Editing a minibinder against a four helix bundle protein from Bacteroidota

Target sequence: MEFESKYHFSFENLIVYQKAITFGEDINKLVETFPKKEMFRLTSQFSRAADSIAANISEGSASTDANFNRYLKMAWDSSHECVTWNTKAFLRAYISKEEFESNRAMLTEIGKMISSLRRKLNVKK

Starting minibinder: MSEAEKELEKVREEAQKKLEEYKEEFEEFPDVKEVVEEVIKAKNAEDLLEAIEKLLELLGREDLDEDIVDVIKEIIAVLAIAYYEIINQ

All structures and outcomes here are computed, not measured, with each effect drawn from a comparison of predicted interfaces.

1. The first candidate, I81→N/E85→I, ranks far worse than the starting design, which remains the reference, meaning the best design so far. On binder helix 4, I81 lies against target K97, F100 and E101, and E85 forms a salt bridge with target K97. The edits make a greasy contact polar and remove a charge, and the model no longer places the binder with confidence. Either loss could be responsible.

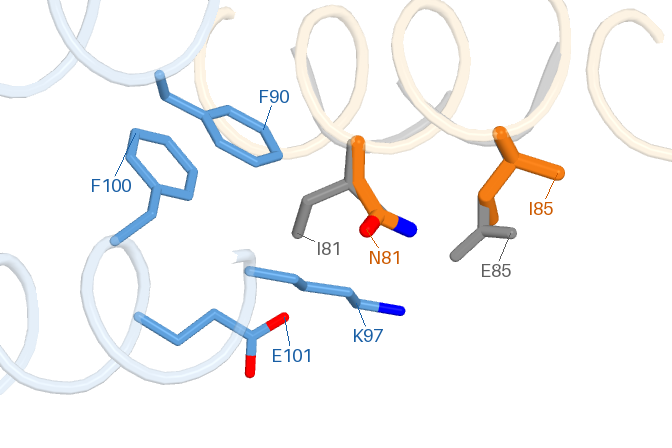
I81→N/E85→I laid onto the reference pose near target F90, K97, F100 and E101, with old side chains gray, new ones orange and target residues blue. Here and below, any dashes link polar atoms that lie close in one sampled model; the text goes by what most predictions agree on, which may be fewer bonds.

2. E62→D/Y84→S ranks better and becomes the reference. Binder E62, in a loop, has no consistent partner, whereas the shorter aspartate pairs with target K73, despite lying near the like charge of target D77. On helix 4, serine keeps the tyrosine's contact with target F90, so a ring seems unnecessary there. The salt bridge may explain the gain, but neither edit is tested alone.

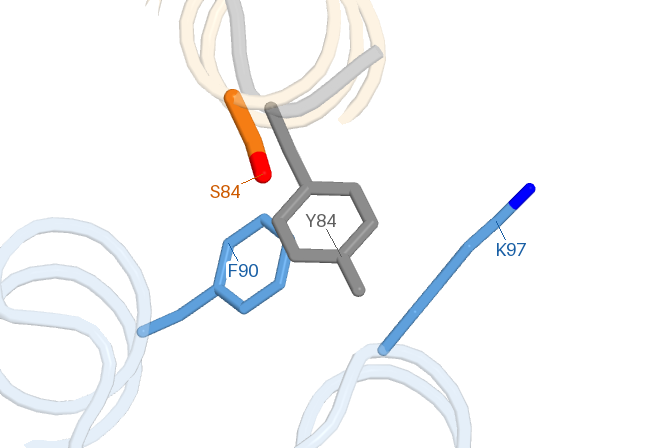
Y84→S beside target F90 and K97.

3. With E66→D/A77→V, the binder is much less likely to bind, by the model, and the pair is dropped. In the reference, binder E66 hydrogen-bonds to target S115 and pairs with R119, while binder A77 sits against target F100 and R104. The candidate has no reliable pose. Aspartate may fall short of its partners, or branched valine may crowd a close approach between helices.

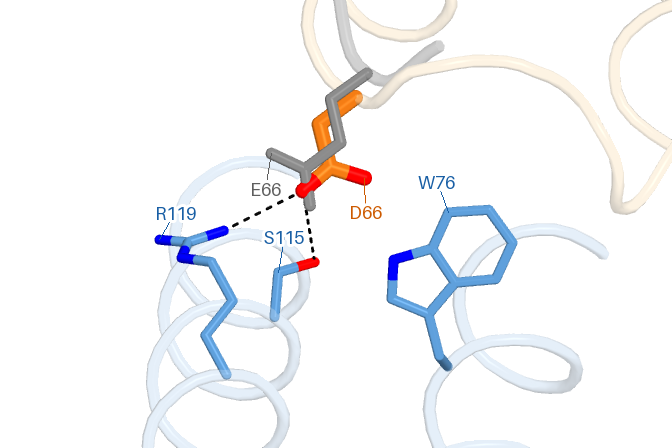
E66→D near target W76, S115 and R119.

4. D70→F/S84→F is expected to hurt badly and is not kept. Neither side chain at binder position 70, on helix 4, holds a lasting contact here. Binder F84 still meets target F90 and also reaches A93. The contacts do not explain the decline, though they show that touching more of the target need not help.

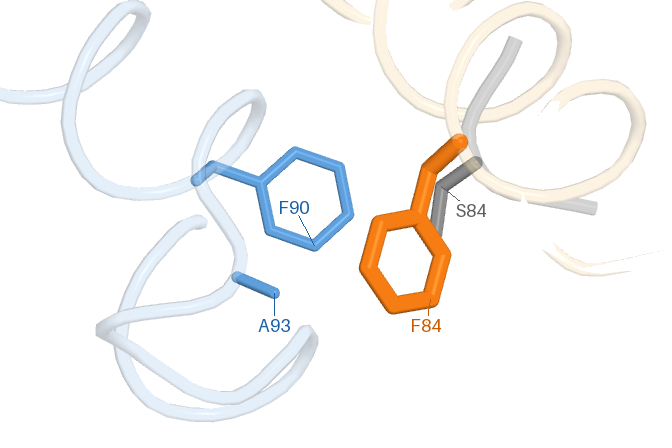
S84→F beside target F90 and A93.

5. The candidate L56→A/A77→N ranks far below the reference, which stands. L56, on binder helix 3, covers target T84 and T87, and alanine offers much less nonpolar surface. Asparagine puts a larger, polar group where binder A77 meets target F100 and R104. With no dependable pose, lost packing and crowding both remain possible causes.

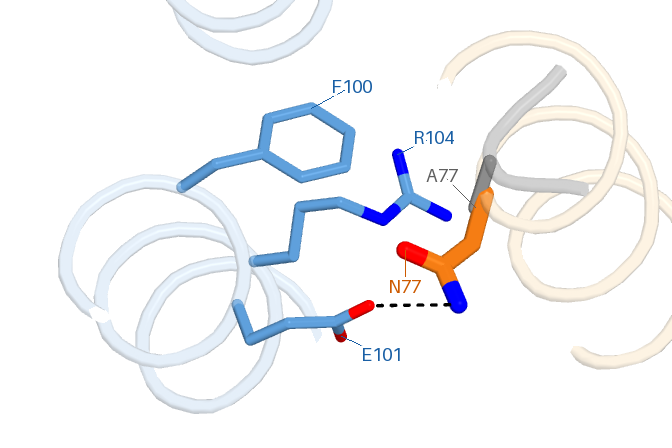
A77→N near target F100, E101 and R104.

6. E74→D ranks better and is carried forward. The glutamate on binder helix 4 only grazes target R104, but the aspartate forms a salt bridge with it, and binder L59 gains a contact with target V83. This edit comes alone, so the credit is its own. The shorter side chain probably holds the same charge in a better place.

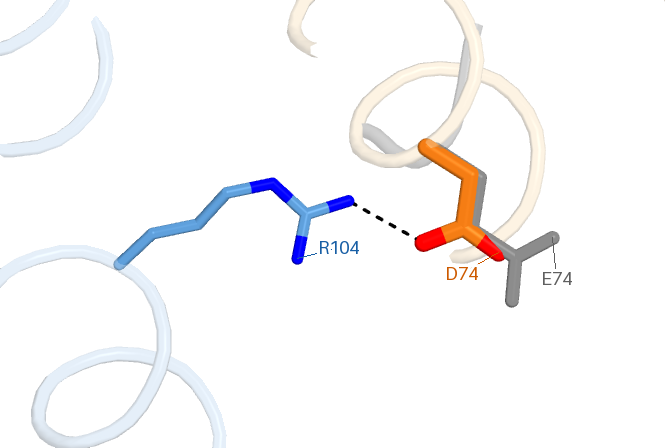
E74→D beside target R104.

7. For K73→R/I76→L, the model makes binding far less likely, and the reference is unchanged. Binder K73, on helix 4, rests against target H80 and hydrogen-bonds to it. Arginine gives this up, touching target V83 and bonding to the backbone of L107 instead. Leucine loses the contact of binder I76 with target T87, and binder D62 loses its salt bridge. Both edits preserve chemical class, which suggests that shape matters along this stretch.

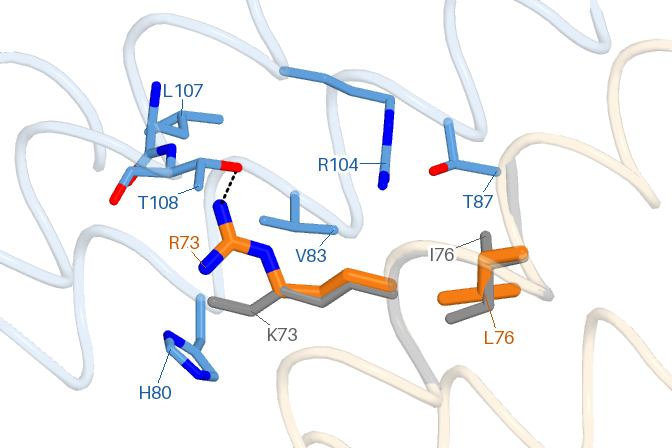
K73→R/I76→L among target H80, V83, T87, R104, L107 and T108.

8. E7→Y is expected to hurt and is set aside. This position on binder helix 1 has no steady contact with the target before or after. Binder L59 does lose its contact with target V83, but how a distant edit would cause that is unclear.

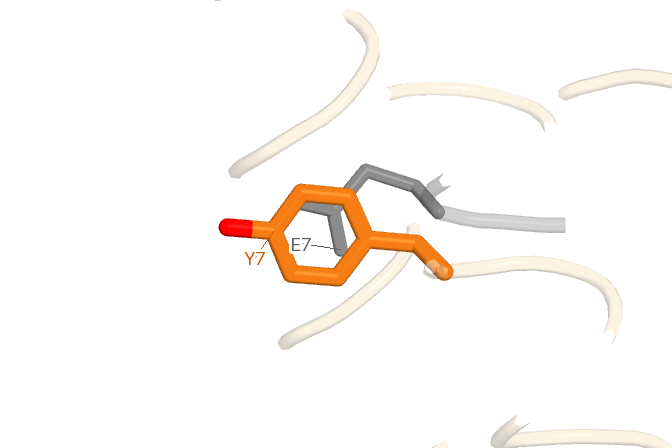
E7→Y, with no target residue close enough to draw.

9. L56→F/K73→M ranks worse, so neither edit stays. Phenylalanine covers target T84 and T87 as leucine does. Methionine lies against target H80 and V83 but lacks lysine's amino group, and the hydrogen bond from that position to H80 disappears. Binder D70 bonds to target H80 instead, and binder E66 gains target W76 and R118. These additions apparently fail to offset the losses, which include the binder's D62 salt bridge and its L59 contact with target V83.

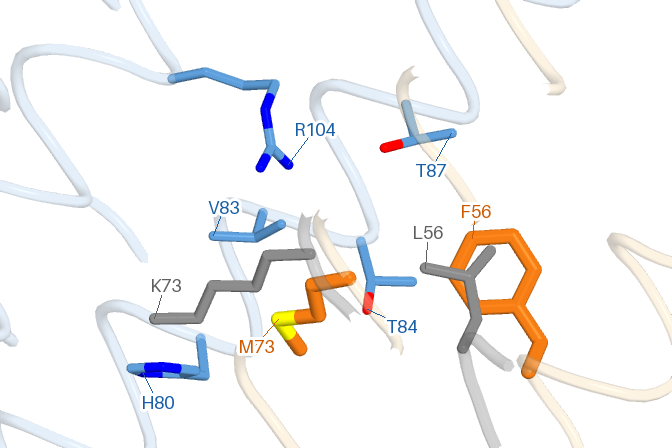
L56→F/K73→M near target H80, V83, T84, T87 and R104.

10. The pair D74→S/I81→P ranks far worse and is discarded. Serine cannot keep the salt bridge to target R104. Proline still touches target K97 and F100 but loses F90, and binder A77 parts from target F100. Lacking a backbone amide hydrogen, proline may also distort binder helix 4.

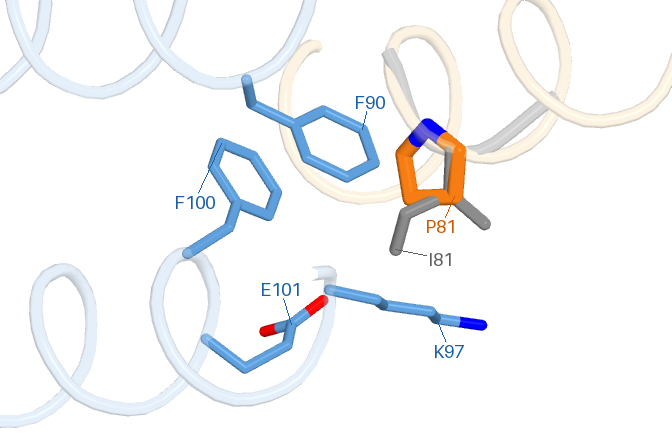
I81→P near target F90, K97, F100 and E101.

11. V69→A/D70→F is more likely to bind, by the model, and becomes the reference. On binder helix 4, V69 only brushes target H80, and D70 only brushes target K112. Now alanine settles against target W76, phenylalanine lies on target T108 and K112, and binder L59 gains target H80. The ring plausibly suits the carbon chain of the lysine. Since F70 makes no such contacts in candidate 4, its value seems to depend on its surroundings, perhaps the smaller neighbor.

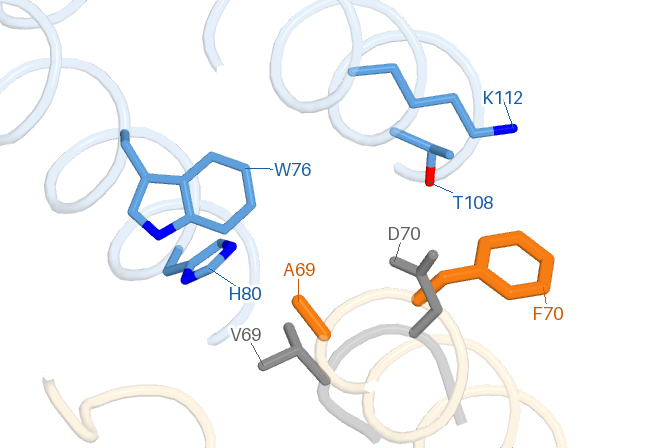
V69→A/D70→F among target W76, H80, T108 and K112.

12. I52→E/S84→L is expected to hurt greatly and is not adopted. I52, on binder helix 3, makes a nonpolar contact with target L91, where a carboxylate would be a poor match. Leucine adds bulk where binder S84 meets target F90. The model finds no convincing pose, and either edit could be the cause.

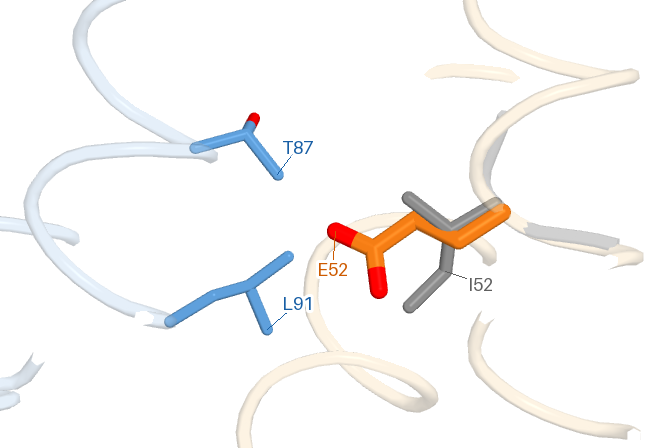
I52→E laid onto the reference pose beside target T87 and L91.

13. L49→Q/I81→V ranks worse, leaving the reference in place. L49, on binder helix 3, has only a faint contact with target L91, which glutamine loses. Binder I81 spans target F90, K97, F100 and E101, while valine, one carbon smaller, keeps only K97. Leaving the two aromatic rings is the likelier cost.

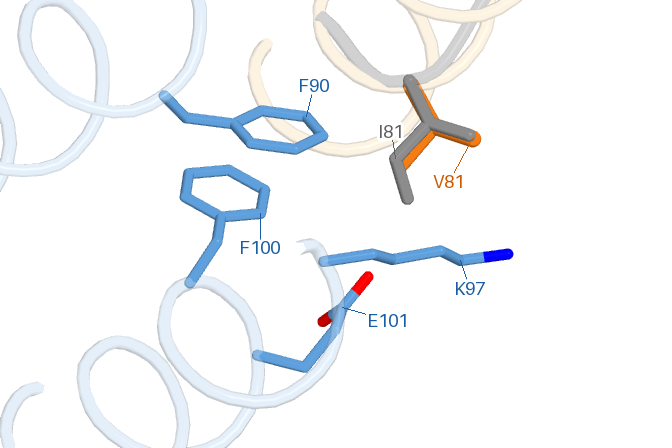
I81→V near target F90, K97, F100 and E101.

14. Binding is far less likely with E66→S/A80→L, by the model, and the candidate is dropped. Binder E66 lies along target K112 and S115 and pairs with R119, a role for which serine lacks both reach and charge. Binder A80, on helix 4, nestles against target F90 and F100, where leucine may fit poorly. No trustworthy pose is available to check either idea.

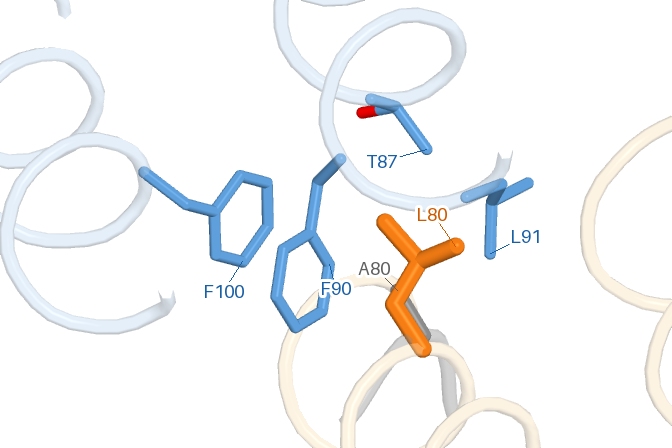
A80→L laid onto the reference pose among target T87, F90, L91 and F100.

15. L56→S/L59→K ranks far worse and goes no further. Binder L56 covers target V83, T84 and T87, and binder L59 covers target H80 and V83 while making a backbone hydrogen bond with H80. The edits replace both leucines of this helix 3 patch with polar residues. The loss of nonpolar surface may be why the model cannot settle on a pose.

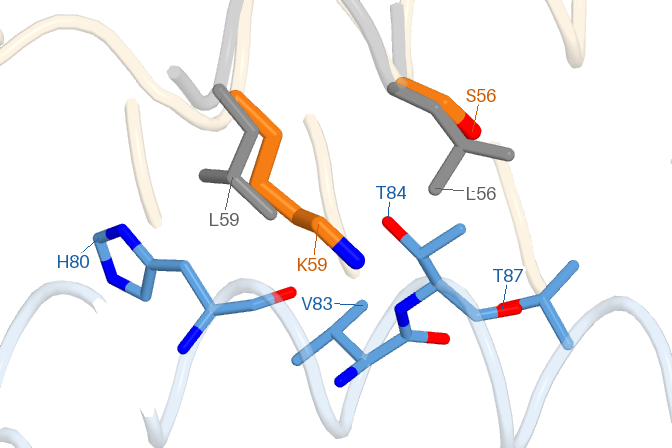
L56→S/L59→K laid onto the reference pose near target H80, V83, T84 and T87.

16. F70→L/K73→E is expected to hurt, and the reference holds. Leucine keeps target K112 but loses T108. Glutamate retains both the hydrogen bond to target H80 and the contact with V83. The smaller footprint at binder position 70 is the visible loss, although the reversed charge may also matter.

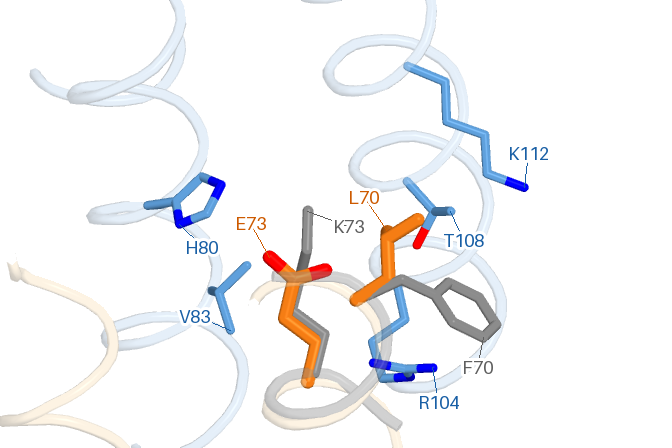
F70→L/K73→E among target H80, V83, R104, T108 and K112.

17. Y22→L/A77→G ranks better, and both edits join the reference. Position 22, on binder helix 1, has no regular target contact with either residue. Glycine only skims target F100 and R104, where alanine rests against them, yet binder F70 gains target W76 and G111, and binder E66 pairs with target R118. Removing the methyl group may let helix 4 seat differently, though a contribution from L22 cannot be excluded.

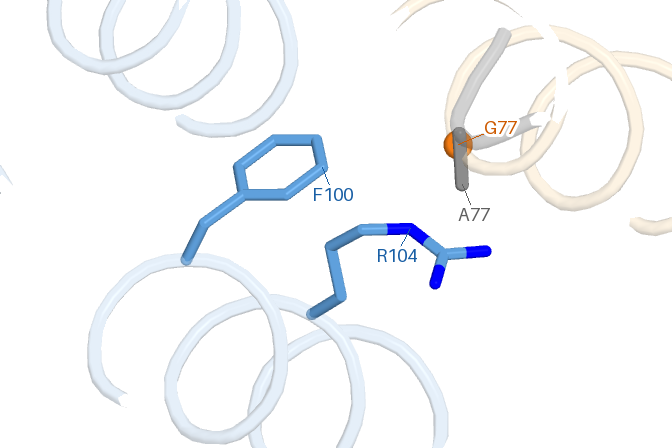
A77→G beside target F100 and R104.

18. A80→M/Y83→F ranks worse and is not retained. Methionine adds target T87 and L91 to alanine's contacts with F90 and F100, and phenylalanine meets target L91 as tyrosine does. Binder L49 gains target L91, but binder I52 loses it, and binder I76 loses target T87. The long methionine may be displacing its neighbors from their partners.

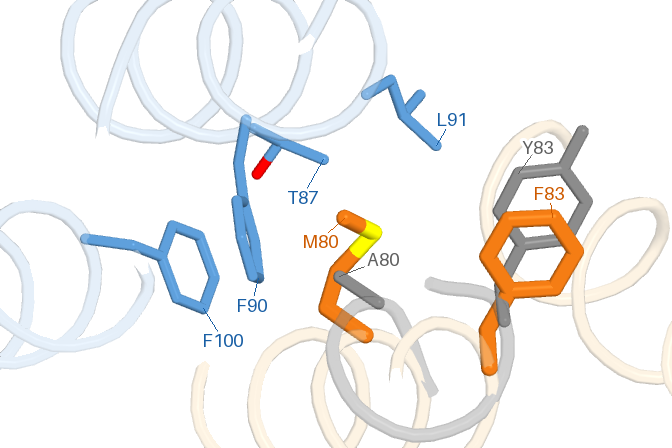
A80→M/Y83→F among target T87, F90, L91 and F100.

The best design overall is candidate 17, which ranks far better than the start and has a confidently predicted interface. It carries Y22→L/E62→D/V69→A/D70→F/E74→D/A77→G/Y84→S.

Final sequence: MSEAEKELEKVREEAQKKLEELKEEFEEFPDVKEVVEEVIKAKNAEDLLEAIEKLLELLGRDDLDEDIAFVIKDIIGVLAIAYSEIINQ

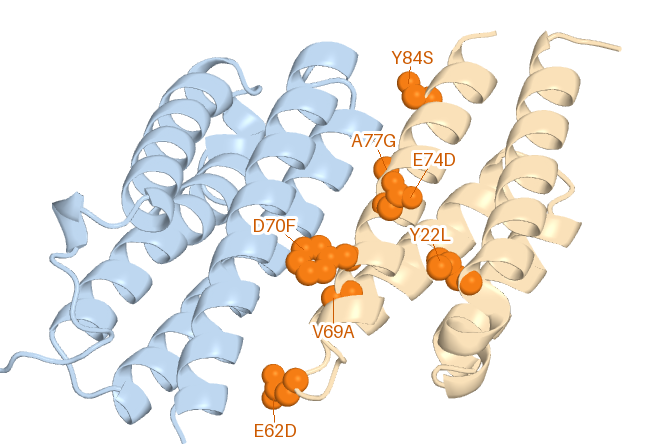
The final complex, with the target pale blue, the binder pale orange and side chains that differ from the start as orange spheres.

For this target, the predictions favor a closely fitted binder helix 4, supported by nonpolar residues on helix 3. Binder I52 and Y83 meet target L91, binder L56 meets target T84, and binder L59 covers target H80 and V83. Binder I76 rests on target T87, and binder I81 reaches target F90 and F100. Small residues are favored at binder positions 69, 77, 80 and 84, along with an aromatic ring at 70, against target W76, G111 and K112.

Among polar contacts, the predictions favor binder K73 bonding to target H80, and acids facing the target's basic residues: binder D74 with R104, E85 with K97, E66 with R118 and D67 with R119. Binder D62 is retained, though its salt bridge is absent from the final model. The changes to avoid are polar residues on the helix 3 patch, bulk at binder positions 77, 80 and 84, a shorter side chain at 66, and a smaller residue or proline at 81. Most of these preferences are inferred from paired edits, and of the changes kept, only E74→D is tested alone.